The target, a DUF4286 family protein from Sodaliphilus pleomorphus: MIVFNTTFHVGEAHCQEFLAWLREEYVPRATAHGVLIHPRLHRIMGHRGADADGGVSYALQLEVASLGQLQRWNLAVGKDLMARMASRFGSRVVAFSTMMEKLEL

The starting binder, a nanobody: QVQLQESGGGLVQPGGSLRLSCIASGRTSSIHEMGWFRQVPGKERTFVSGIDVFLGFTYYVNSVKGRFTISRDRAKNTVYLQMNSLKPEDTAVYYCAAVDAERIKAYWGQGTQVTVSS

Modelled complex:
């Protein structure tokens, strides 16, 4: 199982608007087809650089069975979601993604 | 840390093409996203295009889809923006951006001017 983590860095003045959009549009659309599942959202504490004065970082994690399924999801859904985010928030939100293998304890 | 150097801007007629380049140097191993923003004087800097380092996912604002293509040369730590069918509304300063996953920080280049006029 792969964890697809997306970290968003959001200008402080826009956090409530961004979280509402994330909950109402991003997550429902990202998970609609059952390819990405188990959404988890966390606020990242302690990461405040000079370029991010007053900004807040959030991590959204989703699970997917394989990189091939993730690539197909991105073509069908993910590209459109990122384009919608960019159009609505511009440079007020920057994002990056990390893929992690889920290990058992 | 990370330094970004843009090149390839200039003056072009409507319908013309330009290719922007952005070379990343310094501590680049934790860069997970690179992309382009643009700014018209008096306006906020707006997103144009981005590329994910690991999966190669590409993103575009709707106004440039089908006209602009972002690509990456991993060996050269360089991102390109091929801009075709340029319109006067594409006139702006274009900034390269890189996102450092370890520090959760964006780095910006100094910008390159693109001017589209008849």
């Amino acid at each position: 199982m792969i964890v697809f983590n997306t970290t968003f860095h959001v200008g402080e003045a826009h956090c409530q608007e961004f979280l509402a959009w994330l909950r109402e549009e991003y997550v429902p659309r990202a998970t609609a087809h059952g390819v990405l599942i188990h959404p988890r959202l966390h606020r990242i504490m302690g990461h405040r650089g000079a370029d991010a004065d007053g900004g807040v970082s959030y991590a959204l994690q989703l699970e997917v069975a394989s990189l091939g399924q993730l690539q197909r999801w991105n073509l069908a859904v993910g590209k459109d979601l990122m384009a919608r985010m960019a159009s609505r928030f511009g440079s007020r939100v920057v994002a990056f993604s990390t893929m992690m293998e889920k290990l058992e304890l | 840390q990370v330094q970004l150097q843009e090149s390839g801007g200039g003056l072009v007629q409507p319908g013309g093409s330009l290719r922007l380049s952005c070379i990343a140097s310094g501590r680049t191993s934790s860069i997970h996203e690179m992309g382009w923003f643009r700014q018209v004087p008096g306006k906020e800097r707006t997103f144009v295009s981005g590329i994910d380092v690991f999966l190669g996912f590409t993103y575009y604002v709707n106004s440039v889809k089908g006209r602009f293509t972002i690509s990456r040369d991993r060996a050269k730590n360089t991102v390109y923006l091929q801009m075709n069918s340029l319109k006067p509304e594409d006139t702006a300063v274009y900034y390269c951006a890189a996102v450092d996953a370890e520090r959760i920080k964006a780095y910006w280049g100094q910008g390159t001017q693109v001017t589209v006029s008849s």

The site spans strands, helices and loops of the target. Binder residues H32 and E33 in CDR1 and V99, A101 and I104 in CDR3 gather around target F96, on a strand. CDR2 reaches target M99 and the helical residues L70, Q71, N74, K79 and M82, while the framework meets target A86 and S91. Numbering is sequential along each chain and follows no antibody scheme.

All structures and outcomes here are computed predictions, and real binding may differ. Each design is made from the best one so far, called the parent.

## Design 1: F57Y and E102W

Binder F57 in CDR2 rests on target L70, Q71 and N74, while E102 in CDR3 only grazes target H47. What happens with F57Y and E102W together?

The design scores below the parent. It has no reliable modelled pose, so contacts cannot show whether the new hydroxyl or the bulky indole is responsible.

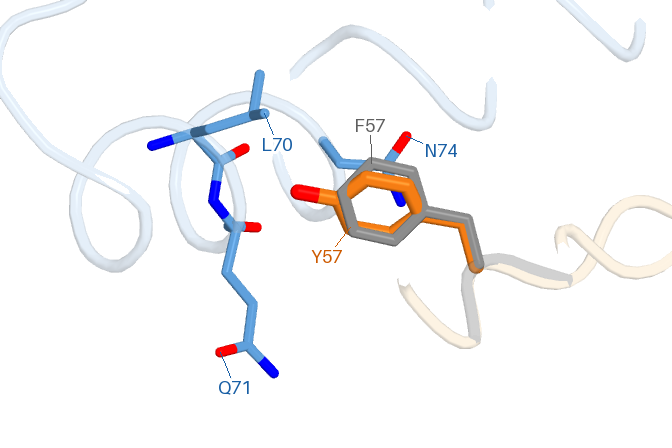
F57Y overlaid on the parent's pose near target L70, Q71 and N74, with the old side chain gray, the new one orange and target residues blue. Throughout, dashed lines are the polar contacts of just the one model drawn; a bond that most other predictions lack is treated as absent in the text.

## Design 2: L55Y and V99W

Binder L55 in CDR2 touches target L70 and M99, and binder V99 sits against target V94 and F96. How do the larger rings of L55Y and V99W fare?

The pair is predicted to weaken binding. The binder's placement becomes uncertain, and crowding at either position is a possible cause.

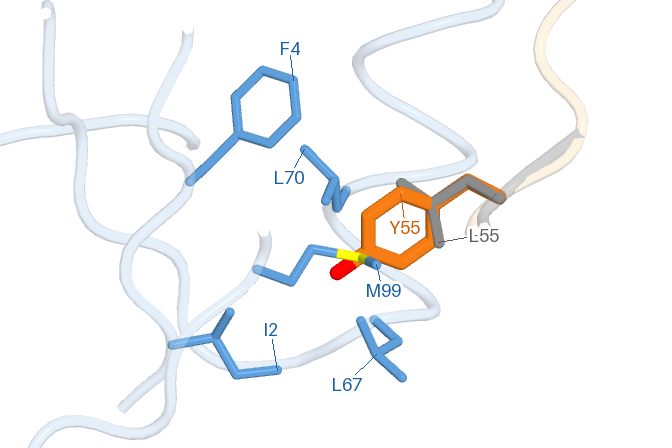
L55Y overlaid on the parent's pose, with target I2, F4, L67, L70 and M99.

## Design 3: F54Y and F57Y

In CDR2, F54 contacts target M99, and F57 contacts target L70, Q71 and N74. What comes of adding a hydroxyl to each, through F54Y and F57Y?

This design outperforms the parent in silico and replaces it. Y54 now meets target T98, and Y57 keeps only target N74. Both partners are polar and may suit a more polar ring, though neither change can be credited alone.

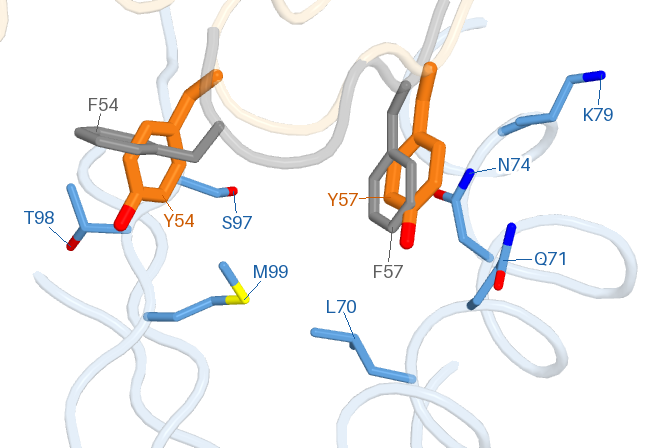
F54Y and F57Y with target L70, Q71, N74, T98 and M99.

## Design 4: E33D

Binder E33 in CDR1 lies against target F96. E33D keeps the charge and removes one methylene; does that matter?

The change is predicted to be strongly deleterious, and no dependable pose emerges. Aspartate probably offers the target's ring less nonpolar surface and holds its charge in a less suitable place.

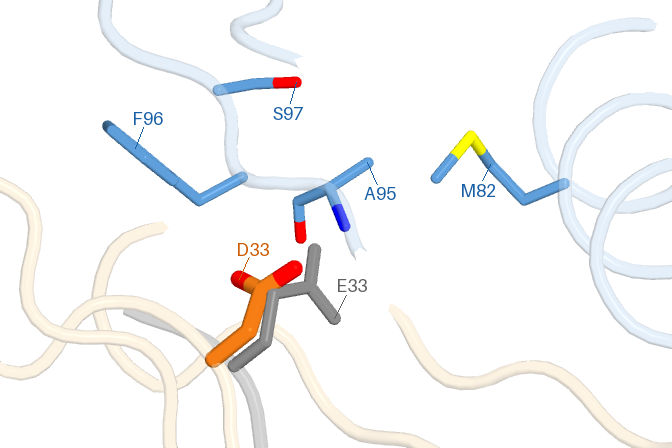
E33D with target M82, A95, F96 and S97.

## Design 5: L55Y and V99D

In this parent, binder L55 touches target M99, and binder V99 touches target V94 and F96. What is the effect of L55Y with V99D?

The design scores far below the parent. Its binding mode is unresolved. Burying a carboxylate against two hydrophobic residues is likely to be costly, but L55Y may contribute too.

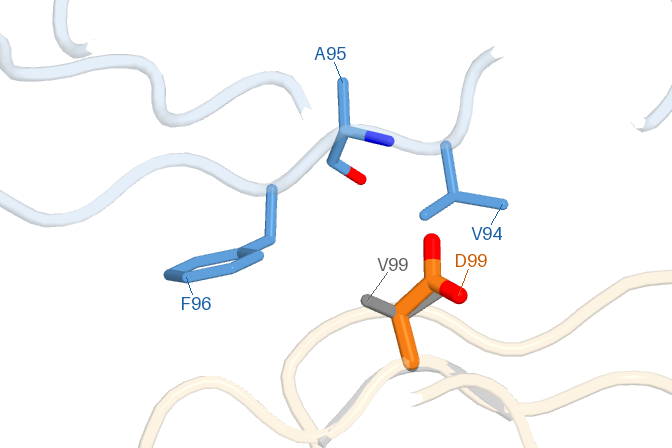
V99D overlaid on the parent's pose, with target V94, A95 and F96.

## Design 6: V99L

V99L keeps the CDR3 side chain that meets target V94 and F96 hydrophobic, adding one carbon. How does it compare?

Leucine is predicted to impair binding severely, and the binder cannot be placed with confidence. Together with the tryptophan and aspartate designs, this suggests a snug nonpolar space that fits valine's short, branched shape.

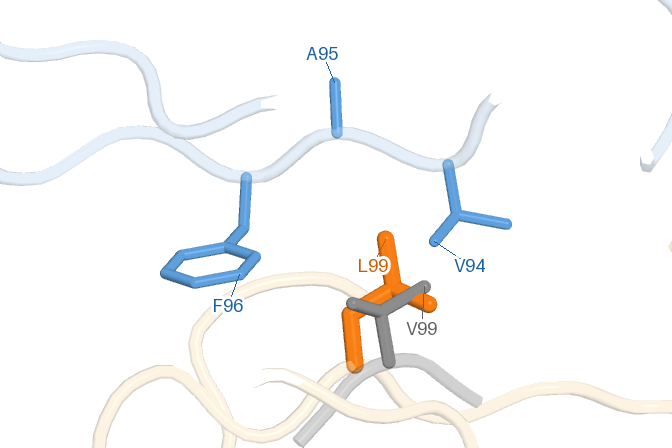
V99L beside target V94, A95 and F96.

## Design 7: I104W

Binder I104 in CDR3 nestles among target T7, H9, H47 and F96. What does I104W do amid these mostly aromatic neighbours?

It underperforms in silico by a wide margin. There is no trustworthy pose to inspect, but the indole may be too large for the space isoleucine fills.

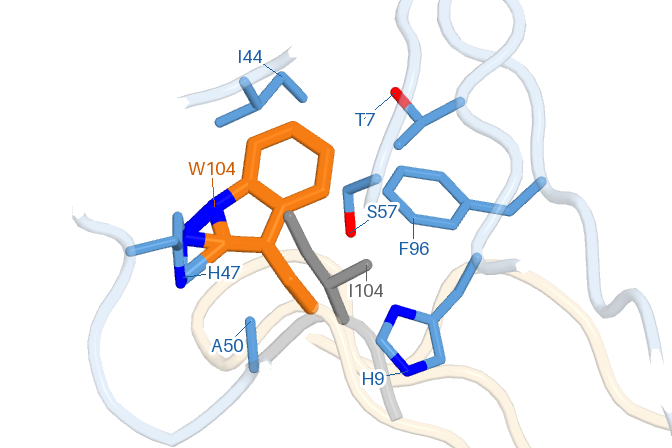
I104W among target T7, H9, I44, H47 and F96.

## Design 8: Y59G and I104L

Binder Y59 in CDR2 leans on target K79 and M82, and I104 on target T7, H9, H47 and F96. What follows from Y59G with I104L?

Predicted binding is much weaker, with no settled pose. Glycine removes a whole side chain from the interface, whereas leucine only moves a branch. That makes Y59G the likelier cause, although this design cannot separate them.

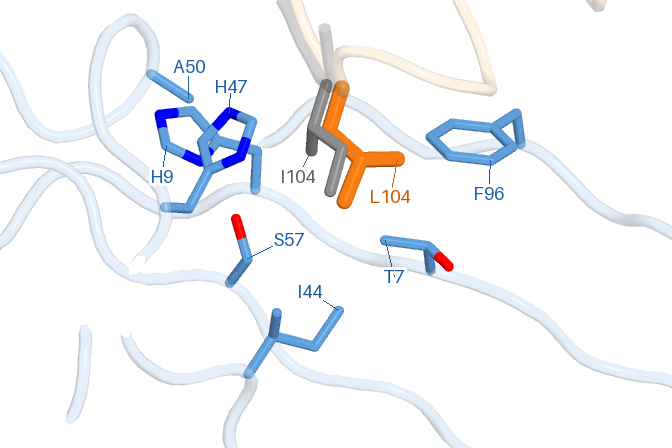
I104L overlaid on the parent's pose, with target T7, H9, H47 and F96.

## Design 9: E33D and E102A

Binder E33 contacts target F96, and binder E102 just brushes target H47. How does E33D fare when paired with E102A?

The design scores below the parent, though less severely than E33D alone. Removing the charge at binder position 102 may offset some of the cost, but the pose is too uncertain to show how.

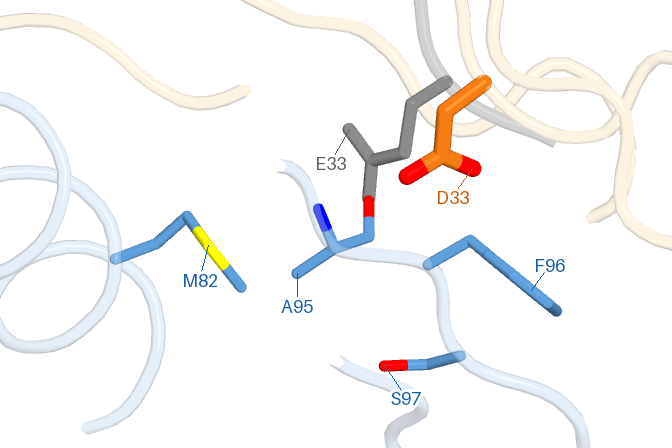
E33D near target M82, A95, F96 and S97.

## Design 10: E33Q and Y57W

Binder E33 lies on target F96, and binder Y57 on target N74. What happens when E33Q removes a charge and Y57W enlarges a ring?

The pair is predicted to strengthen binding greatly, and this design becomes the parent. Q33 stays on target F96, while W57 spreads across target F4, L70, Q71 and N74. Glutamine plausibly preserves glutamate's reach at a lower cost of burial, and the indole covers more nonpolar surface. The share due to each is unknown.

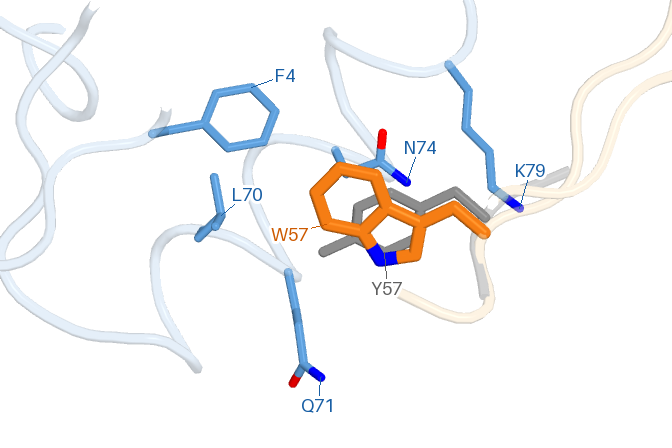
Y57W with target F4, L70, Q71, N74 and K79.

## Design 11: Y54I

In the new parent, Y54 in CDR2 makes no lasting contact with the target. Does Y54I make a difference?

The change is predicted to be beneficial and is carried forward. I54 has no consistent partner on the target either, so the contacts do not explain the gain.

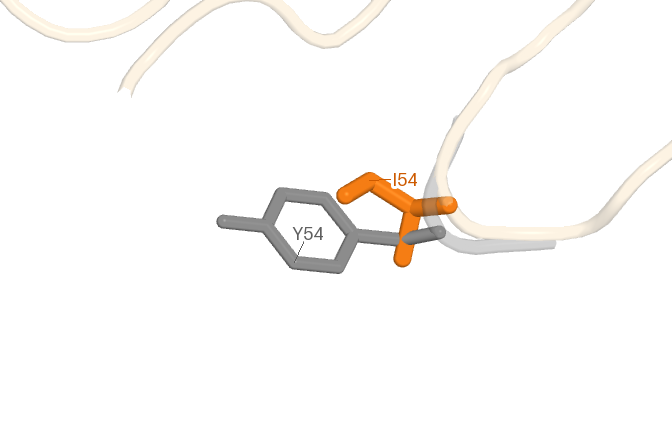
Y54I, with no target residue close enough to draw.

## Design 12: Y59N

Binder Y59 lies against the helical target residues K79 and M82. What does a small amide do here, in Y59N?

The design scores far below the parent. N59 keeps target M82 but loses target K79. Elsewhere, binder Q33, F37 and F47 lose their contacts with target F96, G90 and A83, respectively. Binder T58 gains a backbone hydrogen bond to target K79, and binder I104 reaches target S57, evidently without compensating. The tyrosine may help seat the whole binder.

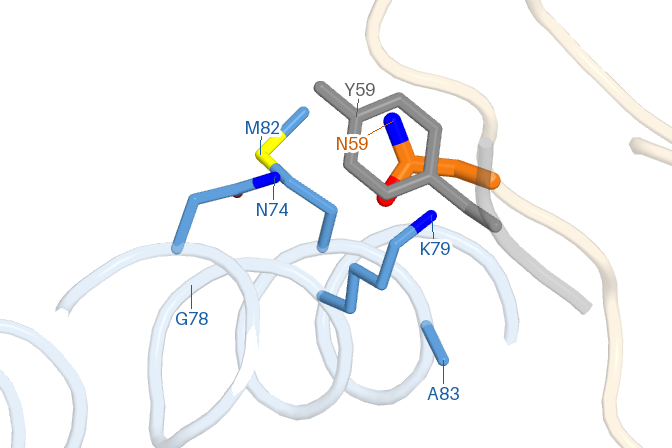
Y59N with target N74, G78, K79, M82 and A83.

## Design 13: W57T and Y59E

Binder W57 now covers target F4, L70 and N74, and Y59 covers target K79 and M82. How does the design respond to W57T with Y59E, which puts an acid near that lysine?

It underperforms badly in silico and yields no reliable pose. Any attraction to target K79 is probably outweighed by the loss of both aromatic surfaces.

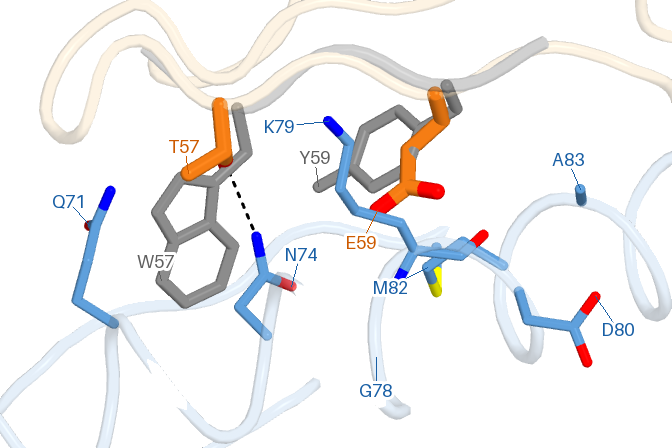
W57T and Y59E with target Q71, N74, K79, D80 and M82.

## Design 14: W57N

W57N alone swaps the indole on target F4, L70 and N74 for an amide capable of hydrogen bonding. What is the result?

The change is predicted to be highly deleterious, leaving the binder's position in doubt. Asparagine is presumably too short and polar to cover target F4 and L70.

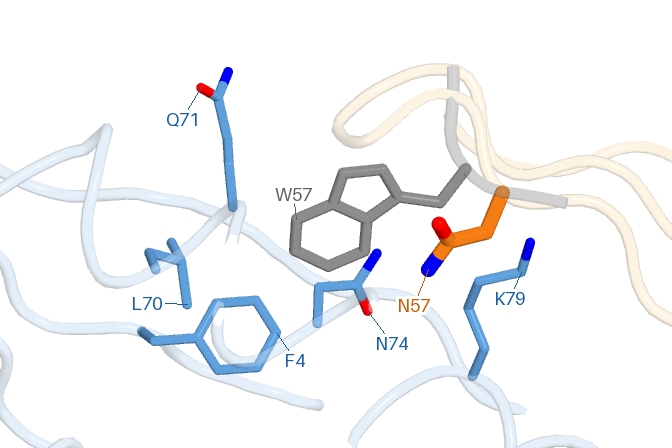
W57N with target F4, L70, Q71, N74 and K79.

## Design 15: I104L

In this parent, binder I104 touches target T7, H9 and F96. What does I104L do by itself?

It is predicted to be neutral, and the parent keeps isoleucine. L104 retains target H9 and F96 and trades target T7 for H47, apparently an even exchange. This points to Y59G as the main liability in design 8, although that design has a different parent.

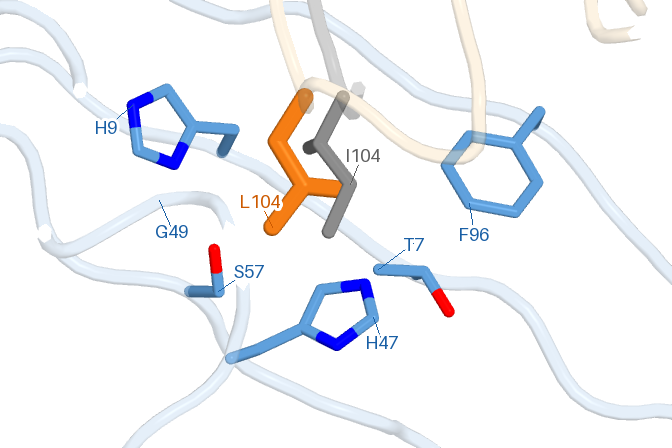
I104L with target T7, H9, H47 and F96.

## Design 16: Y59R

Y59R replaces the binder ring on target K79 and M82 with a long, positively charged side chain. How does it do?

Arginine scores below tyrosine, so the parent stays. R59 touches the same target residues, so contacts alone do not explain the drop. Its long chain may replace some of the ring's packing, fitting a milder loss than with asparagine, while its charge may be unwelcome beside target K79.

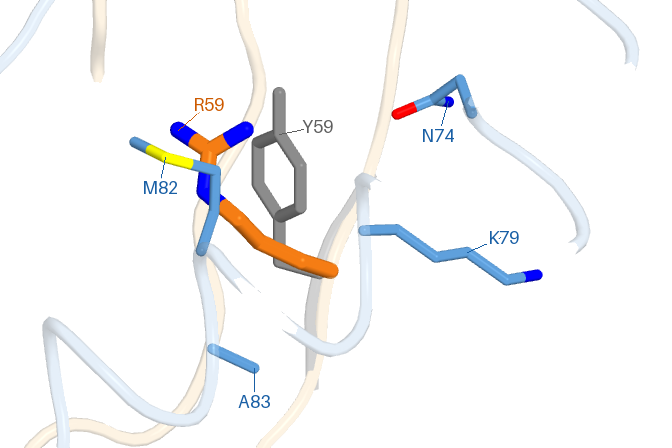
Y59R with target N74, K79, M82 and A83.

## The resulting binder

Design 11 is the best overall: QVQLQESGGGLVQPGGSLRLSCIASGRTSSIHQMGWFRQVPGKERTFVSGIDVILGWTYYVNSVKGRFTISRDRAKNTVYLQMNSLKPEDTAVYYCAAVDAERIKAYWGQGTQVTVSS

It carries E33Q, F54I and F57W relative to the start and scores far above it, with a confidently predicted interface.

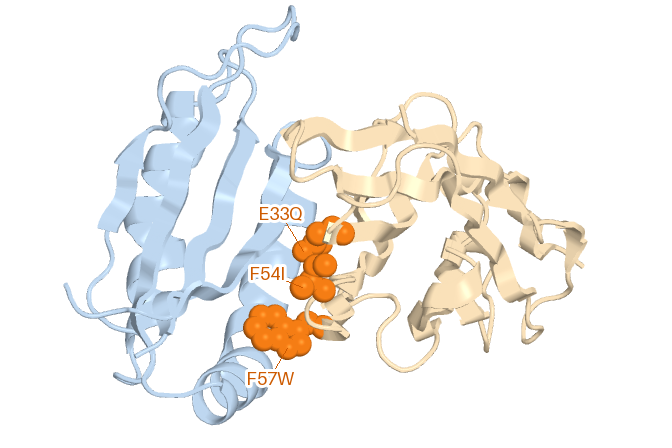
The whole final complex, with the target pale blue, the binder pale orange and side chains that differ from the start as orange spheres.

Around target F96, the predictions favor close-fitting, uncharged side chains: glutamine at binder position 33, valine at 99, and isoleucine or leucine at 104, alongside the unchanged A101. On the helical part of the site they favor aromatics, with binder W57 on target F4, L70 and N74 and binder Y59 on target K79 and M82. Binder L55 stays on target M99, and isoleucine is preferred to tyrosine at binder position 54 for no visible reason.

The framework adds modelled contacts that no change tests. Binder F37, F47 and W108 meet target G90, A83/A86 and S91, respectively, and binder E44 forms a salt bridge with target R92.

In the binder, the predictions argue against shortening 33 to aspartate, enlarging 99, placing tryptophan at 104, or trading the rings at 57 and 59 for small or charged side chains. Aspartate at 99, tyrosine at 55 and tryptophan at 102 also look unfavorable, though each appears only alongside another change.